# Tuning an antibody Fv against a head-tail adaptor protein

The target is a head-tail adaptor protein: MDAGKLDTRVEVRRLTKTADTYGGYTSTTATASTIWAYKRETSGDISQENGKRRRELDIELIVRQKTADTILNTDLLKIENVSGEYRINGKFESDYKYFTTIKATKID

The starting Fv, with heavy (H:) and light (L:) chains each numbered sequentially: VH: EVQLVESGGGLVQPGGSLRLSCAASGYTFSDAAINWVRQAPGKGLEWVGWISPSLGTATYAADFKRRFTFSLDTSKSTAYLQMNSLRAEDTAVYYCAKEASPGSSSRGSMDVWGQGTLVTVSS VL: DIQMTQSPSSLSASVGDRVTITCSASQDIWFLLNWYQQKPGKAPKVLIYFADNLASGVPSRFSGSGSGTDFTLTISSLQPEDFATYYCQQYDDPPYTFGQGTKVEIK

A model of the two together, with the target as the first chain:
Amino acid sequence: MDAGKLDTRVEVRRLTKTADTYGGYTSTTATASTIWAYKRETSGDISQENGKRRRELDIELIVRQKTADTILNTDLLKIENVSGEYRINGKFESDYKYFTTIKATKID
Amino acid sequence: EVQLVESGGGLVQPGGSLRLSCAASGYTFSDAAINWVRQAPGKGLEWVGWISPSLGTATYAADFKRRFTFSLDTSKSTAYLQMNSLRAEDTAVYYCAKEASPGSSSRGSMDVWGQGTLVTVSS
Amino acid sequence: DIQMTQSPSSLSASVGDRVTITCSASQDIWFLLNWYQQKPGKAPKVLIYFADNLASGVPSRFSGSGSGTDFTLTISSLQPEDFATYYCQQYDDPPYTFGQGTKVEIK
Repeated sequence: MDAGKLDTRVEVRRLTKTADTYGGYTSTTATASTIWAYKRETSGDISQENGKRRRELDIELIVRQKTADTILNTDLLKIENVSGEYRINGKFESDYKYFTTIKATKID
Repeated sequence: EVQLVESGGGLVQPGGSLRLSCAASGYTFSDAAINWVRQAPGKGLEWVGWISPSLGTATYAADFKRRFTFSLDTSKSTAYLQMNSLRAEDTAVYYCAKEASPGSSSRGSMDVWGQGTLVTVSS
Repeated sequence: DIQMTQSPSSLSASVGDRVTITCSASQDIWFLLNWYQQKPGKAPKVLIYFADNLASGVPSRFSGSGSGTDFTLTISSLQPEDFATYYCQQYDDPPYTFGQGTKVEIK
């Protein structure tokens, strides 16, 4: 991994429960962590009507393995200077030793 | 040129409140996060937190989380630090600092700093 | 929180000396470390980012090295204008903590 390749800042957002004043709970999304990643767009053939939309919606984030271990599959990702939020599809072994590829899809 | 100018420091009594301003110029304000860093007299640098215009959220060091609030006014290219329930140990020079802009390999560093504004908390 | 420990807290050296300052992180931060210089009465300025990259306009006598938990700032030939306090800062995980600082005094 080239120096400076991890140049994309990502906010990890996590659903939490907070006690309300009435003895119940409210569910809120809060920042769980802020991490550094290498962002690359998923490559593929644009042969289907949704191909362009899929390329724009699907991304890969390459992070250090220790960083990936702190991220829950139910967390949402907000990428700095990129509109929208992403849901995590899964974590996979990266081409790079000690790195993890997180595959994510933009939420409509 | 890129400049940050802090203002709003001064003398305040314990338990009081103060709002600091950080006026930014010379770059696109929404591109880069603003960090707040303080330095008590004769002491080292202490990271207070940062606010990101693009993420819309702020992060605070634990000691400040309940008493300090960051905000932005993008129409004035200005960041604010609201300090409440001030204590004598909050006496410090407060700096705002701009994170390096997107696309820079130095992203994550604070590349431009203001000159600081002194907050004194005493009776 | 990631603790950053600098050593020494202060040192005195002569013009022309090689000066070495160390910074240790309480956990692996990879290369996510900056070095700042602060002269008396002035705001800090960045010297080095990503552990070993010189910031724009910084003299080549400054260099950084290290990864993981142990990092070093070196001034190869100390100049009179290098009288300052030096701080490391990790930017791996918030809060983005600073070391305690190392004051460099010219004999």

All structures and binding outcomes here are computed predictions, with no experiments behind them.

## Step 1: L:Phe50 to Glu

Problem: L:Phe50, in CDR-L2, rests against the target's helical Ala3. Does substituting Glu leave the target bound more firmly than the starting design does?

Solution: Yes, more firmly by prediction, and this becomes the baseline. Glu only grazes target Ala3 and Gly4, suggesting that the ring is unnecessary. Elsewhere, L:Tyr96 meets target Arg9, while H:Ser54 leaves target Asn81 and replaces H:Ser52 in hydrogen bonding to Glu80.

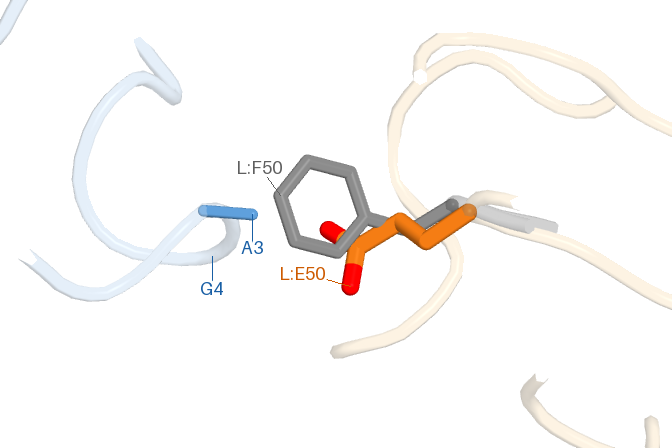
L:Phe50 to Glu, with the old side chain gray, the new one orange, and target Ala3 and Gly4 blue. Here and below, any dashes link polar atoms that lie close in one sampled model; the description keeps to bonds found in a majority of the models.

## Step 2: H:Trp50 to Arg and L:Asp92 to Leu

Problem: H:Trp50 (CDR-H2) lies against target Arg9, and L:Asp92 (CDR-L3) forms salt bridges with target Arg64 and Lys66. Do Arg and Leu, respectively, make the binder less effective?

Solution: Yes, far less effective in the prediction, which yields no reliable pose. Adding a positive charge beside Arg9 and removing the salt bridges could both hurt, but their effects cannot be separated.

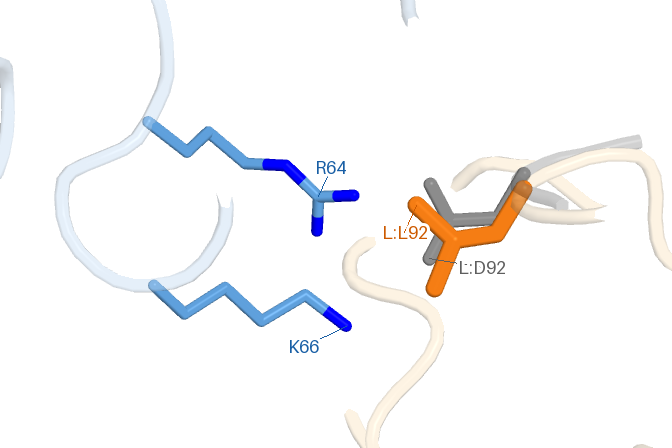
L:Asp92 to Leu, overlaid on the baseline pose beside target Arg64 and Lys66.

## Step 3: L:Tyr91 to Asp

Problem: L:Tyr91, in CDR-L3, presses against target Trp36 and hydrogen bonds to it through the backbone. Does Asp strengthen, weaken or preserve binding?

Solution: It weakens predicted binding greatly, leaving the pose uncertain. A short, charged side chain is probably a poor replacement for an aromatic ring against tryptophan.

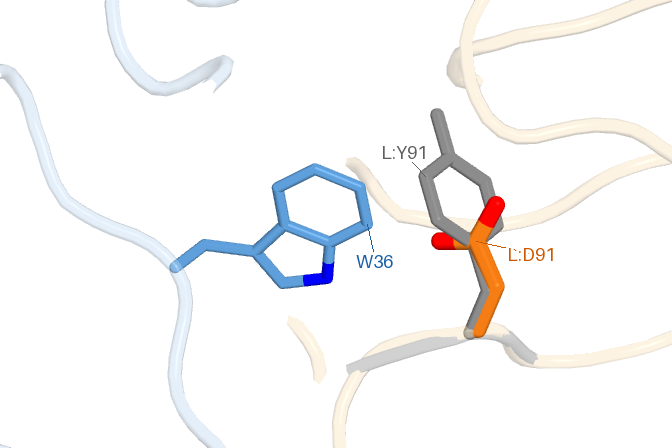
L:Tyr91 to Asp, overlaid on the baseline pose beside target Trp36.

## Step 4: H:Glu99 to Ser

Problem: H:Glu99, in CDR-H3, forms a salt bridge with Arg9 on a target strand. What consequence does Ser have for binding?

Solution: Predicted binding becomes much weaker, with no dependable pose. Ser has neither the charge nor the reach of Glu, so the missing salt bridge is the likely cause.

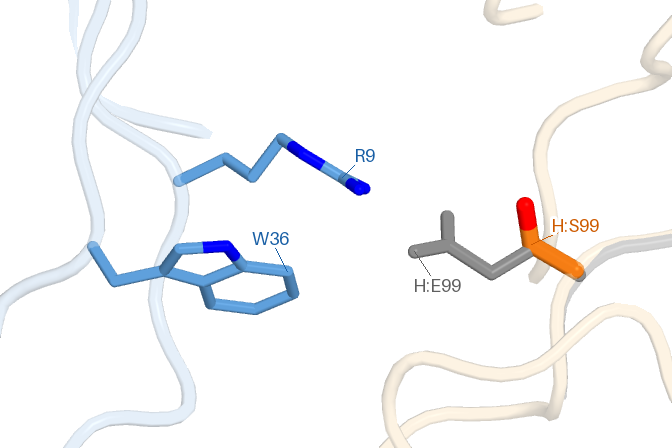
H:Glu99 to Ser, overlaid on the baseline pose beside target Arg9 and Trp36.

## Step 5: L:Tyr96 to Lys

Problem: L:Tyr96, in CDR-L3, leans on target Arg9 and hydrogen bonds to it. Would Lys hold the target more firmly than the baseline does?

Solution: No, far less firmly by prediction, and the complex cannot be placed with confidence. Lys removes the ring and presumably brings a repelling charge toward Arg9.

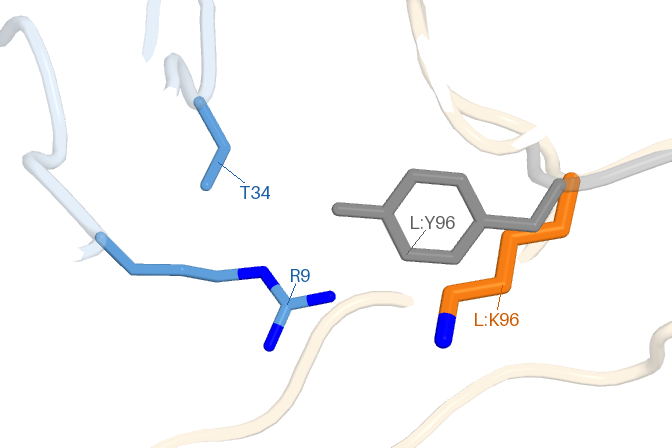
L:Tyr96 to Lys, overlaid on the baseline pose beside target Arg9 and Thr34.

## Step 6: H:Arg107 to Trp

Problem: H:Arg107, in CDR-H3, forms a salt bridge with target Glu80, contacts Trp36 and hydrogen bonds to the backbone of Asp7, though it sits near the like-charged Arg9. Does Trp make the binder less effective?

Solution: Yes, it is predicted to be much less effective, with no trustworthy pose. Losing arginine's polar network probably outweighs any relief from repulsion.

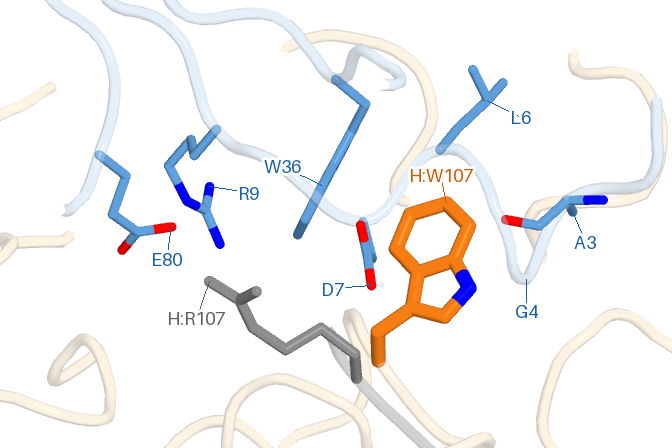
H:Arg107 to Trp, with target residues including Asp7, Arg9, Trp36 and Glu80.

## Step 7: L:Glu50 to Ala

Problem: L:Glu50 only brushes target Ala3 and Gly4. What is the best estimate for Ala here: stronger, weaker or preserved binding?

Solution: Stronger, by the computed estimate, and Ala joins the baseline. It scarcely reaches target Ala3, while H:Trp50, H:Ser54 and H:Leu55 gain packing with target Thr34, Asn81 and Glu11, respectively. H:Ser54 loses its hydrogen bond to Glu80. A small residue here may let CDR-H2 settle more closely.

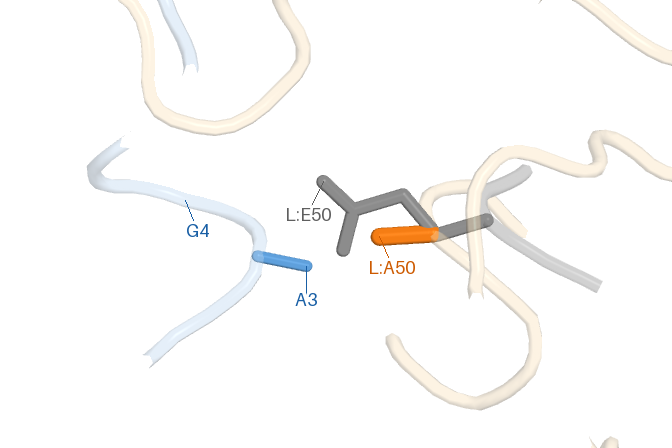
L:Glu50 to Ala, beside target Ala3 and Gly4.

## Step 8: H:Glu99 to Leu

Problem: H:Glu99 pairs with target Arg9 but also lies near the target's negative Glu80. What does an uncharged Leu do to binding?

Solution: Modelled binding becomes far weaker. Leu contacts target Trp36, which H:Arg107 no longer does, and the salt bridge is gone. Together with Ser, this suggests that the position needs its negative charge.

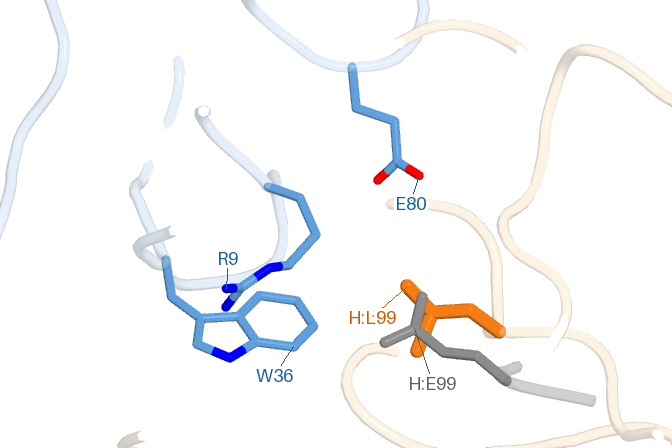
H:Glu99 to Leu, among target Arg9, Trp36 and Glu80.

## Step 9: H:Ser54 to Leu

Problem: H:Ser54, in CDR-H2, touches Asn81 in a target loop and hydrogen bonds to its backbone. Does Leu leave the target bound more firmly?

Solution: No, about as firmly in the prediction, so the baseline keeps Ser. Leu rests on target Glu80 and bonds to Asn81 backbone to backbone, which needs no hydroxyl. Gains and losses elsewhere appear to cancel.

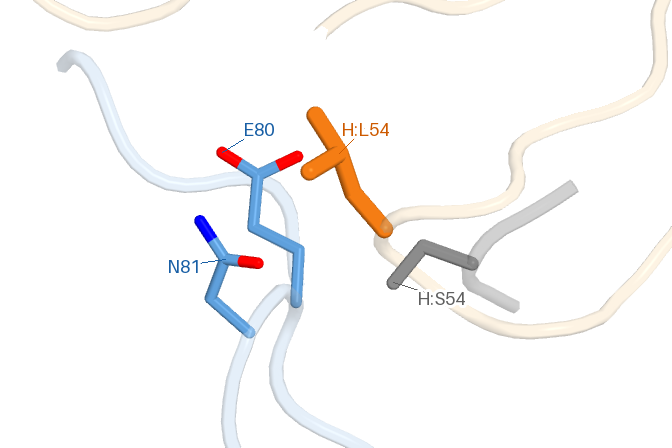
H:Ser54 to Leu, beside target Glu80 and Asn81.

## Step 10: H:Pro102 to Gly

Problem: H:Pro102, in CDR-H3, makes only glancing contact with target Asn81. Does Gly render the binder less effective?

Solution: Yes, far less effective, as computed. Gly makes no lasting target contact, and CDR-H2 trades packing on target Thr34 and Asn81 for contacts with Glu80. Proline's slight contact hardly explains the drop; its rigid ring may instead hold the loop in shape.

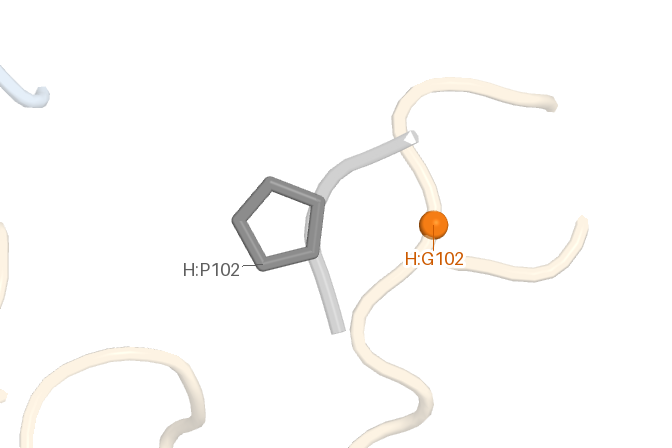
H:Pro102 to Gly, with the earlier binder overlaid on the new pose and no target residue close enough to draw.

## Step 11: H:Trp50 to Glu

Problem: H:Trp50 covers Arg9 and Thr34 on the target's strands. Is Glu likely to strengthen, weaken or preserve binding?

Solution: It weakens binding, by this prediction. Glu forms a salt bridge with Arg9 but loses the packing on both residues. The broad aromatic surface seems to be worth more than another charge partner for Arg9.

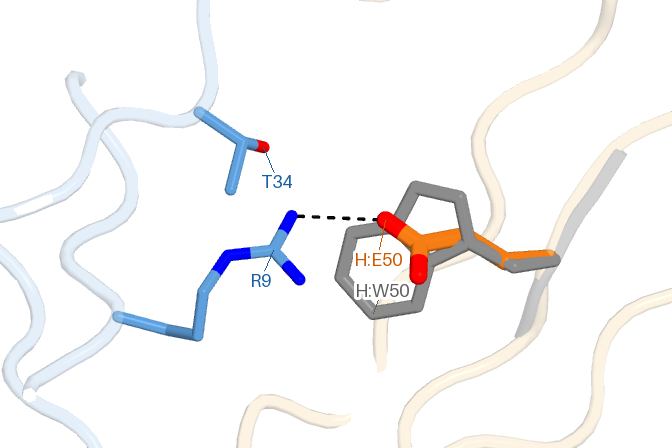
H:Trp50 to Glu, beside target Arg9 and Thr34.

## Step 12: L:Phe31 to Pro

Problem: L:Phe31, in CDR-L1, just grazes target Ala3. What consequence does Pro have?

Solution: Essentially none; predicted binding is about the same, and Phe stays. Pro grazes Ala3 too and no other contacts change, suggesting that this position asks little of its side chain.

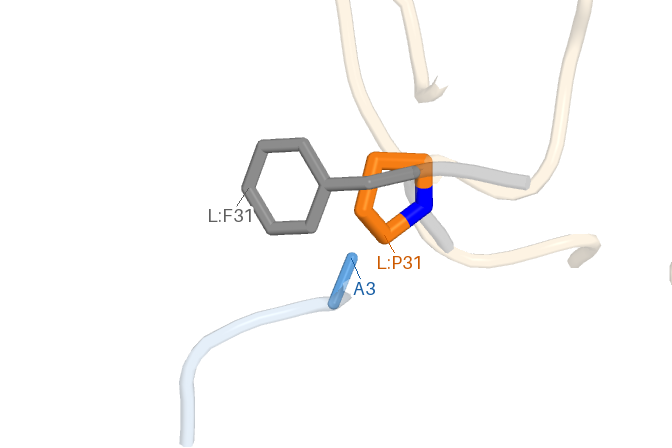
L:Phe31 to Pro, beside target Ala3.

## Step 13: H:Ser105 to Pro and L:Trp30 to Phe

Problem: H:Ser105 (CDR-H3) has no stable target contact, while L:Trp30 (CDR-L1) lies against target Met1, Ala3, Leu6, Arg64 and Phe99. Do Pro and Phe, respectively, hold the target more firmly than the baseline does?

Solution: Yes, more firmly by prediction, and both are carried forward. Phe retains Leu6, Arg64 and Phe99, while Pro finds no steady partner. H:Asp31 and H:Ser52 gain hydrogen bonds to target Asn81 and Glu80, respectively, though L:Asp92 loses its bridge to target Lys66. Phe may fit its patch more neatly, or Pro may stiffen CDR-H3, but neither substitution can be credited alone.

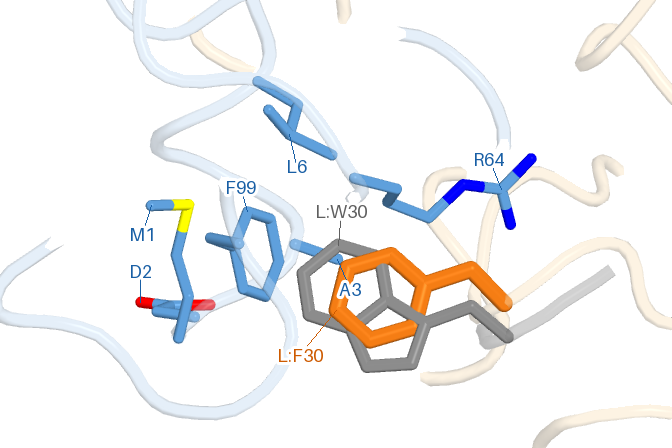
L:Trp30 to Phe, with target residues including Met1, Ala3, Leu6, Arg64 and Phe99.

## Step 14: L:Asp93 to Glu

Problem: L:Asp93, in CDR-L3, scarcely reaches target Thr34. Does Glu make the binder less effective?

Solution: No, it is predicted to be about equally effective, and Asp stays. Glu keeps the charge and the same faint contact, so its extra length apparently adds nothing.

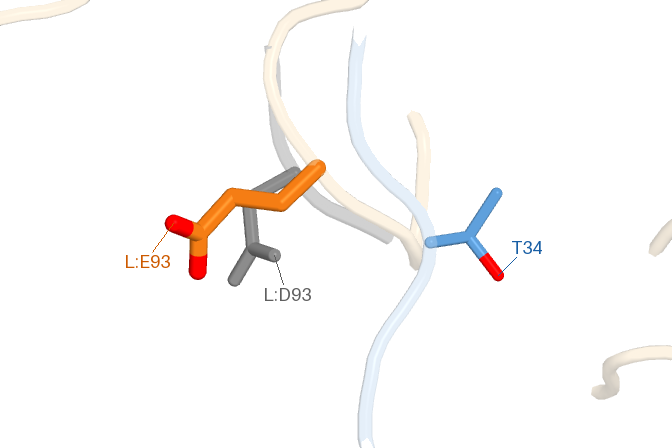
L:Asp93 to Glu, beside target Thr34.

## Step 15: H:Pro102 to Leu

Problem: H:Pro102 now sits against target Asn81. Does Leu strengthen, weaken or preserve binding?

Solution: It weakens binding, by the computed estimate. Leu still contacts Asn81, but the hydrogen bonds from H:Asp31 and H:Ser52 disappear, and H:Arg107 again lies near target Arg9. Some light-chain contacts return, apparently without compensating. As with Gly, losing proline's constraint on the loop is a plausible cause.

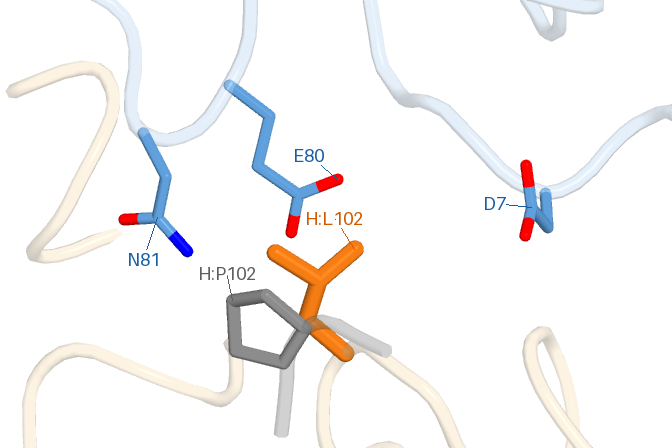
H:Pro102 to Leu, near target Asp7, Glu80 and Asn81.

## What this target wants from a binder

The best design comes from step 13 and is predicted to bind far better than the start, although its modelled interface is only moderately confident. It carries L:Phe50 to Ala, L:Trp30 to Phe and H:Ser105 to Pro.

Its sequence is: VH: EVQLVESGGGLVQPGGSLRLSCAASGYTFSDAAINWVRQAPGKGLEWVGWISPSLGTATYAADFKRRFTFSLDTSKSTAYLQMNSLRAEDTAVYYCAKEASPGSPSRGSMDVWGQGTLVTVSS VL: DIQMTQSPSSLSASVGDRVTITCSASQDIFFLLNWYQQKPGKAPKVLIYAADNLASGVPSRFSGSGSGTDFTLTISSLQPEDFATYYCQQYDDPPYTFGQGTKVEIK

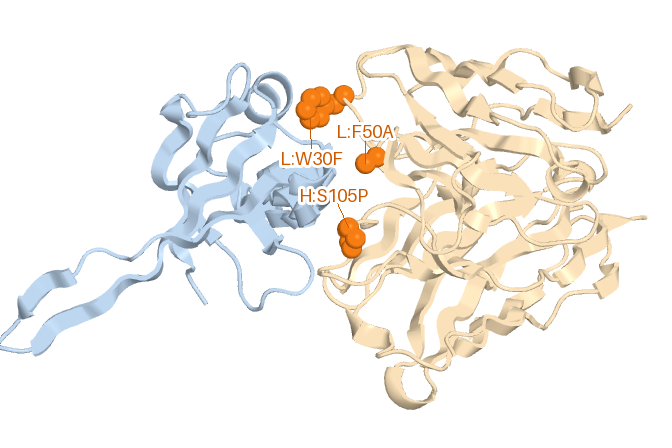
The final complex, with the target pale blue, the binder pale orange, and side chains that differ from the start as orange spheres.

The predictions favor a core of charge pairs and aromatic rings around target Arg9, Trp36 and Glu80. Arg9 is best met by an acid at H:99 and rings at H:50 and L:96. Trp36 is matched by L:Tyr91, and Glu80 by H:Arg107. On the light-chain side, L:Phe30 covers target Leu6, Arg64 and Phe99, and L:Asp92 pairs with Arg64, though neither position is tested alone.

They also favor proline at H:102, probably for loop shape, and a small residue at L:50. Positions H:54, L:31 and L:93 each tolerate the one substitution tried. The changes to avoid, by these predictions, are removing the core salt bridges, making H:102 more flexible, and trading core aromatic rings for charged side chains, even when a new salt bridge results.